Covering exposed hydrophobic side chains without stranding the charged and polar groups beside them was the chemical problem at this site. The target was a putative restriction endonuclease from Actinokineospora, possibly just one domain of it, and the binder was a 64-residue minibinder. Nothing was assayed: all structures and effects on binding were model predictions.

Target sequence: MSPTRTPIHMRVLARMFSQIDSQISQGLRVFPEVGIVVDVSSPTVRVPDLVITTAAVDQDEPLVRAEDVVLAVEIVSPGSELVDTTVKPFEYADAGIPNFWLVDPAPPVTVTVYSLADGNYEESQRAERGLEVVAPCELRIDLAALSR

Starting binder: DPEITKDGVLKFDFKGKSFEIPIDKNGNFDEDAMEAAINSYESEKDKASLKRYLKPMEPYIKKQ

Computed backbone of the complex, before any changes:
């Protein structure tokens, strides 16, 4: 069950995708809304708002393996805040996804960056206006521009 | 996916089991129910996983 997306949620998603896509390293790929298998035994599939994968991803397969994912991005939606901020990050960390961004789309747009350490996500940065990271590759995101 | 009922109970599934943990008026999990849920798993890995799963929910629960 997916929450109803608001226009602001969709706008932030599209503009963040565009900025990432213009900067991403040749060995990486960015996708909006692809299904990731986070638990092969159940199985459990999640659809992050944005995903960065290695170039080894099989782009003709409908589901992406978690081992190919280097970043998952969730943009918080009204009515699903508990799942977006707790359940999904737990599943992504358990699946071994090294980087996770949690985006609050309410102006001013903020991003909290998490990095995987010993099976748990640890907050490494919280950004307003501008985000600069070196993992999964060098990215500079103009956060103020995401909602305009 | 986890849900909090109007009666203040957190309902969720985790590693093949279903749980209902009461939440008090201050947003705290019932200690006996929490301990019982953790101890329903034999392995220390699964106990730690459940604690790690629930810990981020506390701030959200207290904000409602």
């Amino acid at each position: 069950m997916s929450p109803t997306r608001t226009p602001i949620h969709m706008r932030v998603l599209a503009r963040m995708f565009s900025q990432i896509d213009s900067q991403i390293s040749q060995g990486l790929r960015v996708f909006p809304e692809v299904g990731i298998v986070v638990d092969v035994s159940s199985p459990t599939v999640r659809v992050p708002d944005l995903v960065i994968t290695t170039a080894a991803v099989d782009q003709d397969e409908p589901l992406v393996r978690a081992e190919d994912v280097v970043l998952a991005v969730e943009i918080v939606s009204p009515g699903s805040e508990l799942v977006d901020t707790t359940v999904k990050p737990f599943e992504y960390a358990d699946a071994g996804i090294p980087n996770f961004w949690l985006v609050d789309p309410a102006p001013p747009v903020t991003v909290t960056v998490y990095s995987l350490a010993d099976g748990n996500y640890e907050e490494s940065q919280r950004a307003e206006r501008g985000l600069e990271v070196v993992a999964p590759c060098e990215l500079r995101i103009d956060l103020a521009a995401l909602s305009r | 996916d986890p849900e909090i009922t109007k009666d203040g109970v957190l309902k969720f599934d985790f590693k093949g089991k279903s749980f209902e943990i009461p939440i008090d008026k201050n947003g705290n999990f019932d200690e006996d129910a929490m301990e019982a849920a953790i101890n329903s798993y034999e392995s220390e890995k699964d106990k730690a996983s459940l604690k790690r799963y629930l810990k981020p929910m506390e701030p959200y629960i207290k904000k409602q």

The target presented helical Leu82, Val83, Thr86, Val87, Phe90 and Asp94, with Asp39, Arg46 and Asn120 on strands and Ser42 and Gly119 in loops. The starting binder could not be placed reliably against it. Each mutant was made from, and compared with, the best design up to that point, called the template.

When it came to proline 56 to alanine, in the binder's second helix, predicted binding got better. The binder now had a definable pose, in which Ala56 only grazed the target's Thr86. So light a contact hardly explained the gain. More plausibly, replacing proline restored a backbone NH and steadied the helix. This mutant became the template.

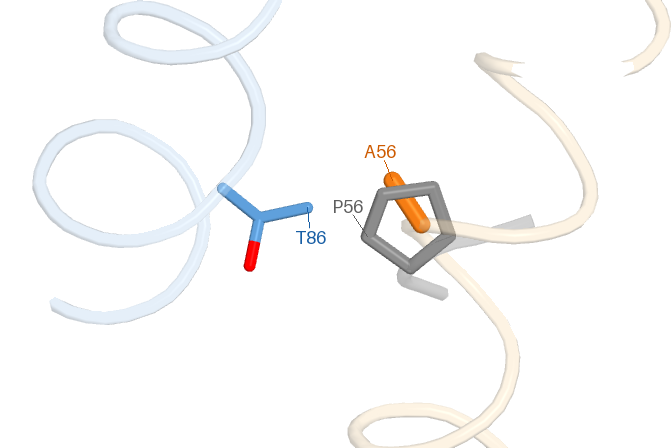
Proline 56 to alanine near the target's Thr86, with the old binder laid onto the new pose, the old side chain gray, the new one orange and target residues blue. In every panel, a dashed line is a polar contact in that particular model; the text goes by what most predictions agree on, which may be fewer bonds.

After proline 2 to phenylalanine, modelled binding deteriorated sharply. In a loop at the binder's N-terminus, Pro2 had rested against the target's Leu82 and Val87, and the mutant had no dependable pose. Both residues are hydrophobic, so proline's compact shape or its hold on the backbone probably mattered.

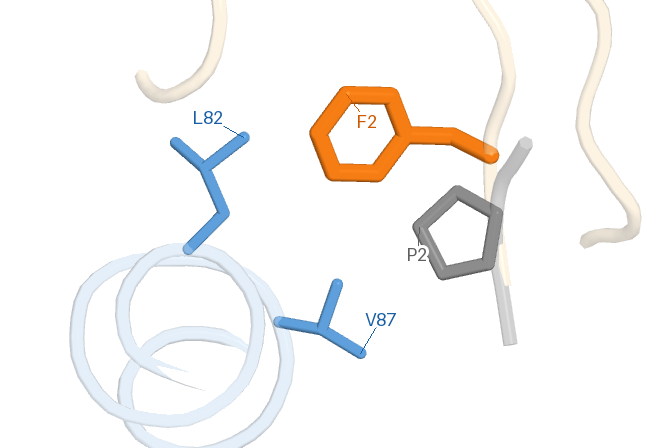
Proline 2 to phenylalanine, with the target's Leu82 and Val87.

The binder with phenylalanine 14 to leucine was a much stronger predicted hit than the template. Position 14, on the second strand, lay against the target's Phe90 before and after. Elsewhere, the binder's Arg52 gained packing against Phe90 and a hydrogen bond to the target's Gly119 backbone, and the backbone of its Lys15 bonded to the target's Asp39. Binder Pro2 lost touch with target Leu82. The smaller leucine may have let its neighbors settle closer around Phe90. The swap was carried forward alongside Ala56.

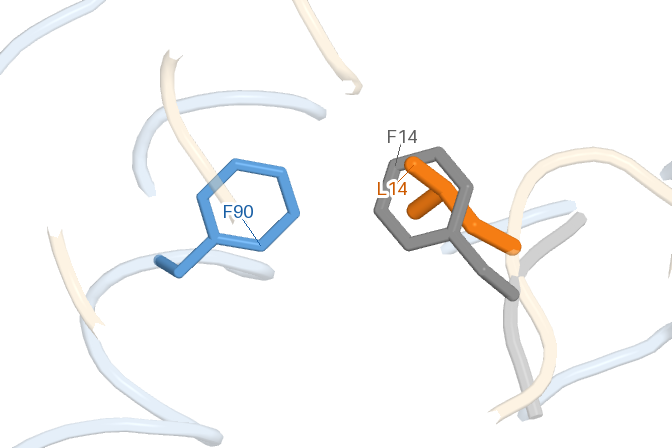
Phenylalanine 14 to leucine beside the target's Phe90.

The mutant pairing lysine 15 to phenylalanine with methionine 57 to valine was dropped, being predicted to bind far worse. The binder's Lys15, in a loop, had formed a salt bridge with the target's Asp94 besides its backbone bond to Asp39. Met57, in the second helix, had leaned on the target's Leu82. No reliable pose remained. Phenylalanine cannot pair with a carboxylate, and valine is short and less suited to helices, so either swap could have been responsible.

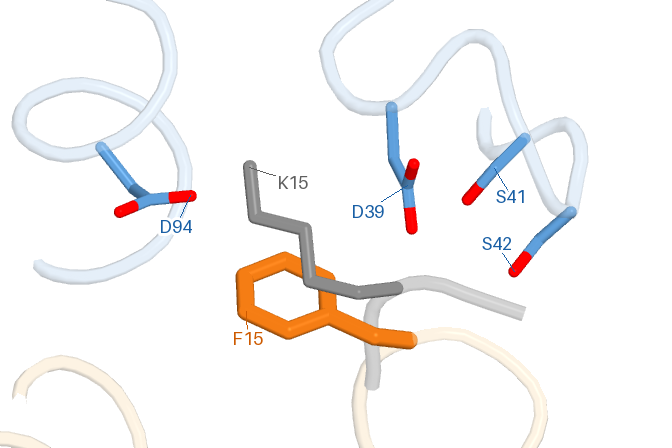
Lysine 15 to phenylalanine, with the target's Asp39, Ser41, Ser42 and Asp94.

If tested, leucine 14 to histidine with tyrosine 53 to leucine would be expected to come out far behind the template. Leu14 on the binder's strand and Tyr53 on its second helix had both pressed against the target's Phe90, and without them the model could not settle on a placement. One swap added polarity beside a hydrophobic ring and the other removed an aromatic partner, but their effects could not be separated.

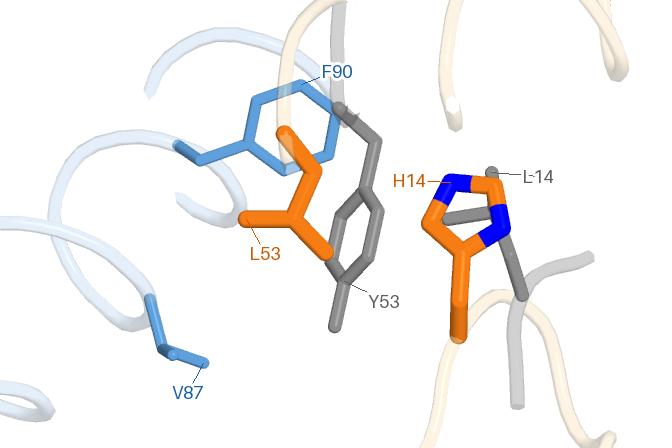
Tyrosine 53 to leucine and leucine 14 to histidine, with the target's Val87 and Phe90.

For methionine 57 to phenylalanine, the direction of predicted binding was downward. The new ring kept methionine's contact with the target's Leu82 and also reached Thr86, while the binder's Lys15 lost its backbone bond to the target's Asp39. Touching more of the target brought no advantage, perhaps because a rigid ring fitted less easily than a flexible chain.

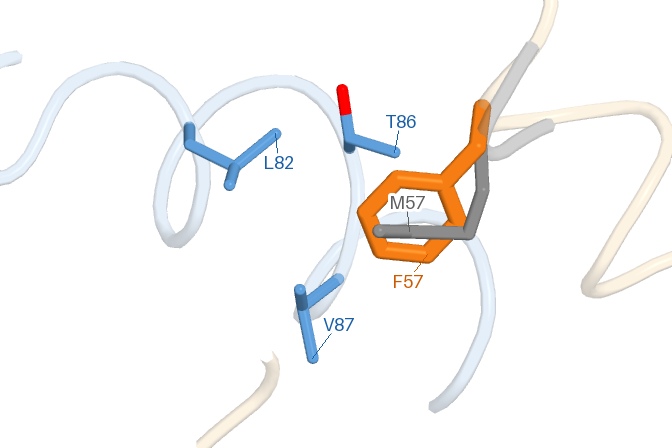
Methionine 57 to phenylalanine, with the target's Leu82, Thr86 and Val87.

With arginine 52 to tryptophan, computed binding got much worse. From the binder's second helix, Arg52 had packed against the target's Phe90, Gly119 and Asn120, formed a salt bridge with Asp94 and hydrogen-bonded to the Gly119 backbone. The mutant could not be positioned with any certainty. Tryptophan offered ample surface, but presumably could not replace a long chain ending in a positive charge and several hydrogen-bond donors.

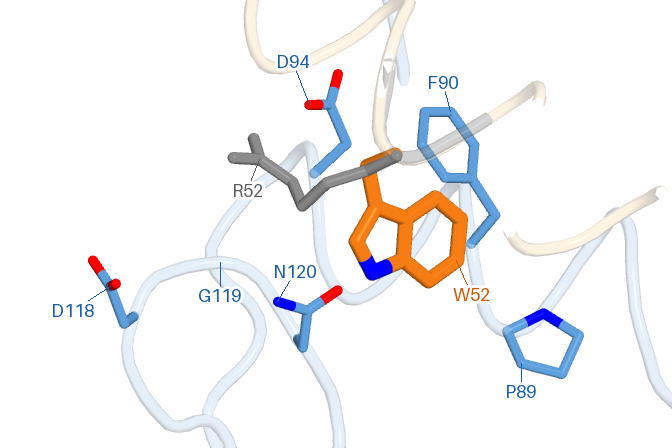
Arginine 52 to tryptophan, laid onto the earlier design's pose, with the target's Phe90, Asp94, Gly119 and Asn120.

Predicted binding after lysine 15 to serine deteriorated greatly. Ser15 kept the backbone hydrogen bond to the target's Asp39 and added one to Ser42, but the salt bridge to Asp94 was gone. The binder's Tyr60 picked up the target's Thr86, while its Arg52 stopped packing against the target's Gly119 and Asn120. The new contacts apparently did not make up for the lost charge pair and the looser arginine.

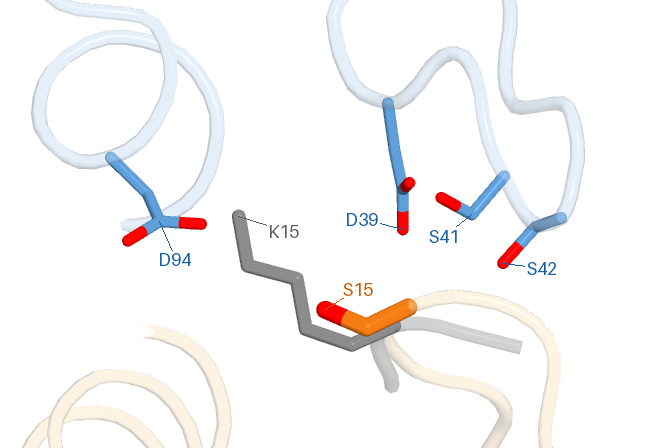
Lysine 15 to serine, with the target's Asp39, Ser41, Ser42 and Asp94.

The binder carrying tyrosine 53 to methionine was a far weaker hit than the template in the model. This lone swap removed the binder's ring from the target's Phe90 and left no trustworthy pose. Together with the earlier mutant containing Leu53, it suggested that hydrophobicity alone was insufficient here and that tyrosine's broad, flat ring mattered.

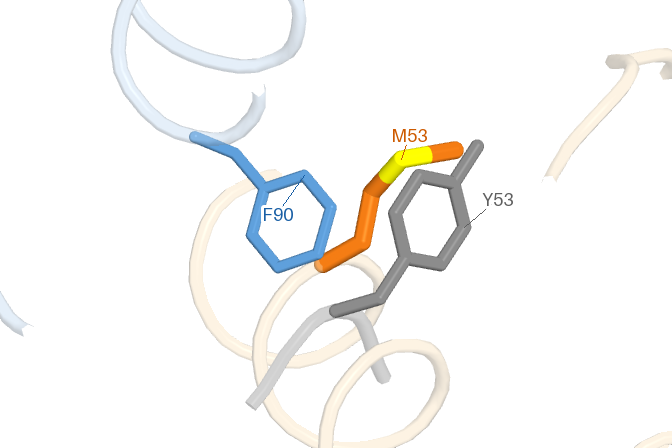
Tyrosine 53 to methionine beside the target's Phe90.

The leucine 14 to isoleucine mutant was set aside, with weaker predicted binding. Both isomers lay against the target's Phe90, so the contacts did not explain the difference. Isoleucine branches closer to the backbone and may have matched the ring less well. As with phenylalanine, shape seemed to count.

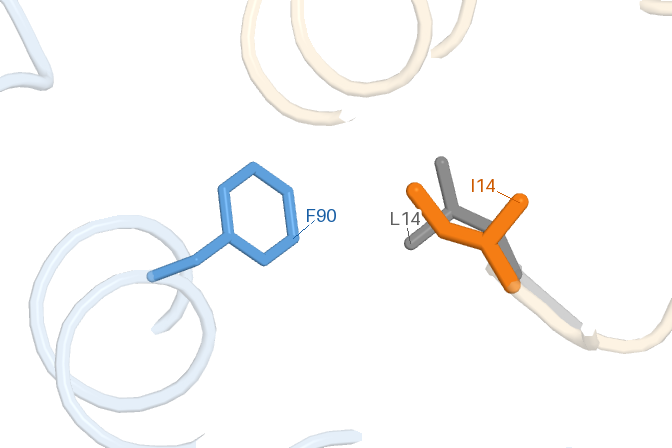
Leucine 14 to isoleucine beside the target's Phe90.

Aspartate 1 to leucine combined with arginine 52 to serine was forecast to land well behind the template. The binder's N-terminal Asp1 had paired with the target's Arg46, so this mutant removed two salt bridges, along with the arginine's packing and its bond to the target's Gly119. No convincing pose survived, and the cost of losing Asp1 alone stayed unknown.

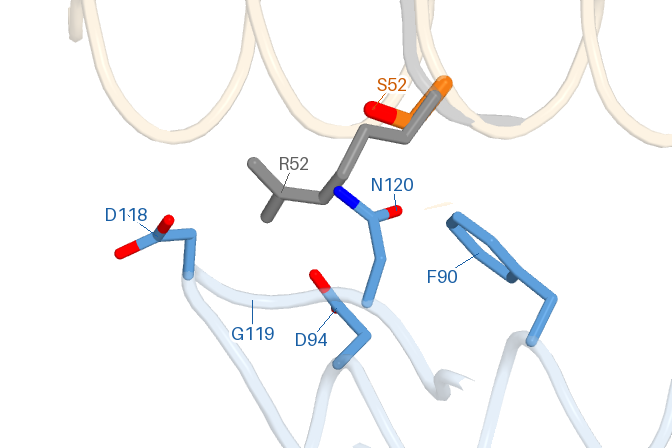
Arginine 52 to serine, with the target's Phe90, Asp94, Asp118, Gly119 and Asn120.

For arginine 52 to tyrosine, modelled binding moved steeply downward. The model could no longer seat the binder reliably. Tyrosine could in principle stack on the target's Phe90 and donate a hydrogen bond, but it brought no positive charge for Asp94, the likely shortcoming of tryptophan too.

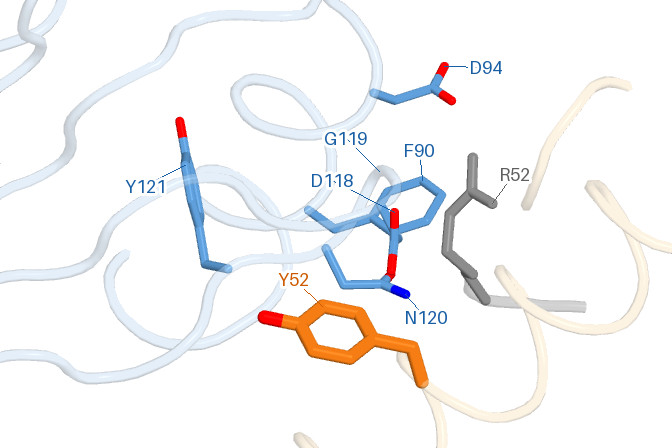
Arginine 52 to tyrosine, with the target's Phe90, Asp94, Gly119, Asn120 and Tyr121.

When it came to arginine 52 to methionine, predicted binding got far worse. Methionine resembles arginine's flexible stem but can supply neither the salt bridge to the target's Asp94 nor the hydrogen bond to Gly119, and the pose again became uncertain. Across the replacements at this position, the common loss was the guanidinium group, which was probably the essential feature.

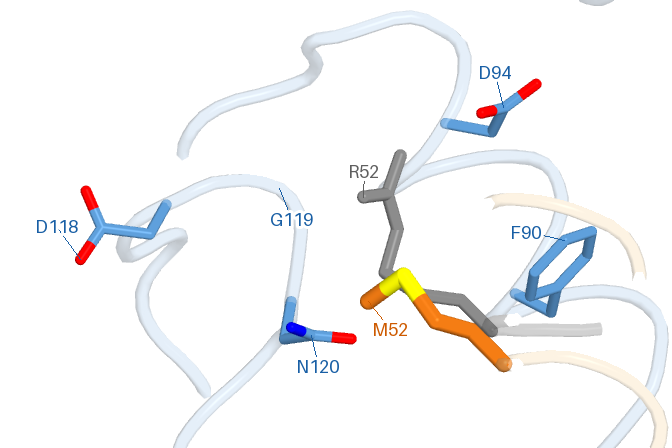
Arginine 52 to methionine, with the target's Phe90, Asp94, Asp118, Gly119 and Asn120.

After glutamate 35 to glutamine together with proline 59 to lysine, computed binding improved greatly. Neither position, in the binder's first and second helices respectively, touched the target consistently before or after. Binder Pro2 regained target Leu82, and binder Lys15 lost its backbone bond to target Asp39, but these shifts offered little explanation. Removing another helical proline may have stabilized the binder, or a more positive net charge may have suited the site's aspartates. Neither swap could be credited alone, and both entered the template.

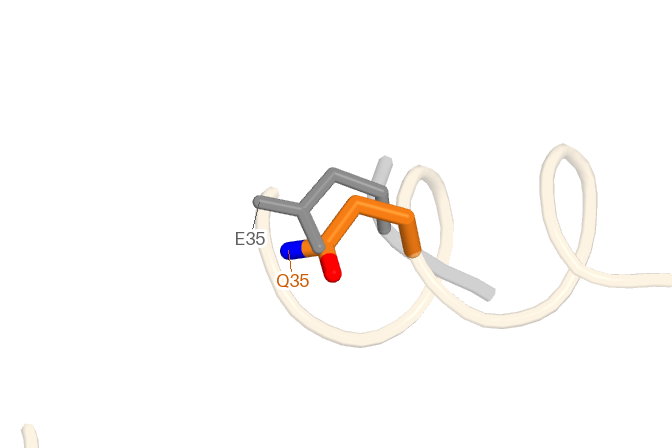
Glutamate 35 to glutamine, with no target residue close enough to be drawn.

The binder with lysine 15 to isoleucine was a much weaker predicted hit than the new template. Lys15 had still held its salt bridge to the target's Asp94, and the mutant lacked a credible pose. A branched hydrocarbon was presumably a poor neighbor for that carboxylate.

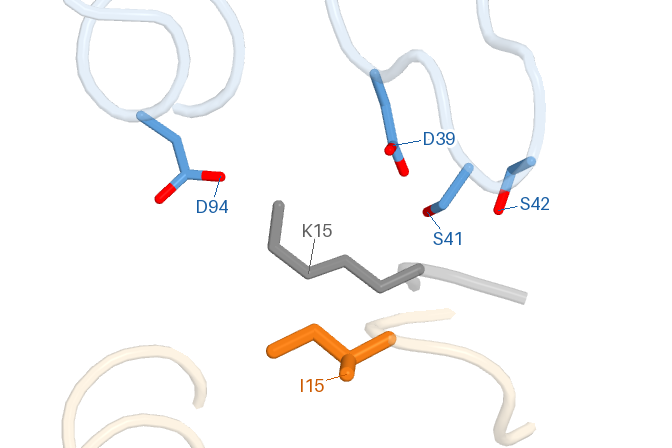
Lysine 15 to isoleucine, with the target's Asp39, Ser41, Ser42 and Asp94.

The lysine 15 to leucine mutant was discarded, as it was predicted to bind much worse. It retained a pose, but Leu15 made no lasting contact with the target. The binder's Met57 and Tyr60 gained contacts with the target's Thr86 and Glu81 respectively, while its Arg52 stopped packing against target Gly119. Every replacement at position 15 had removed the charge facing the target's Asp94, the simplest reading of their shared decline.

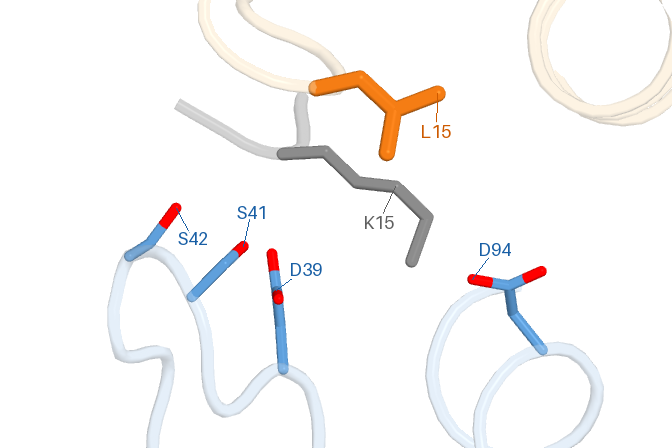
Lysine 15 to leucine, with the target's Asp39, Ser41, Ser42 and Asp94.

The best design overall carried phenylalanine 14 to leucine, glutamate 35 to glutamine, proline 56 to alanine and proline 59 to lysine. It was predicted to bind far better than the start, and its interface was modelled with confidence.

Final binder: DPEITKDGVLKFDLKGKSFEIPIDKNGNFDEDAMQAAINSYESEKDKASLKRYLKAMEKYIKKQ

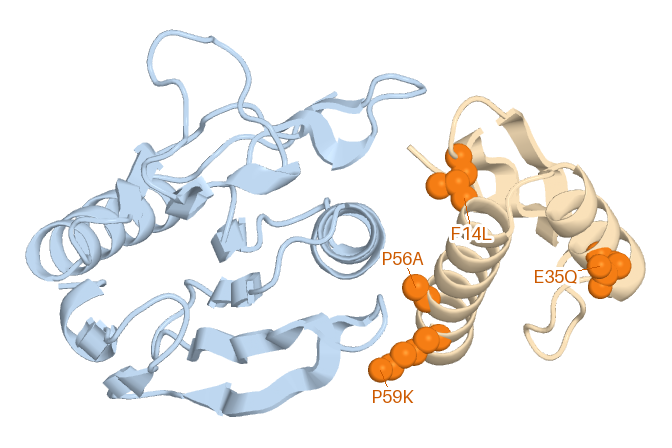
The whole final complex, with the target pale blue, the binder pale orange and the side chains that differ from the start as orange spheres.

The predictions favored a binder built around the target's Phe90 and Asp94. Phe90 was best covered by leucine at binder position 14, tyrosine at 53 and arginine at 52. Asp94 called for positive charges from both Arg52 and Lys15, with the arginine also bonding to the target's Gly119 backbone. The target's Leu82 and Val87 suited the binder's compact Pro2, with flexible Met57 also against Leu82. Other contacts were present but never tested alone: binder Asp1 with target Arg46 and Val83, the binder's Gly16 backbone with target Ser42, binder Ser49 with target Asp94, and binder Tyr60 with target Leu82.

The predictions also favored a second helix free of prolines at 56 and 59, although the latter changed only alongside position 35. They argued against neutral residues at 15 or 52, phenylalanine at 2, 14 or 57, isoleucine at 14, and giving up the ring at 53.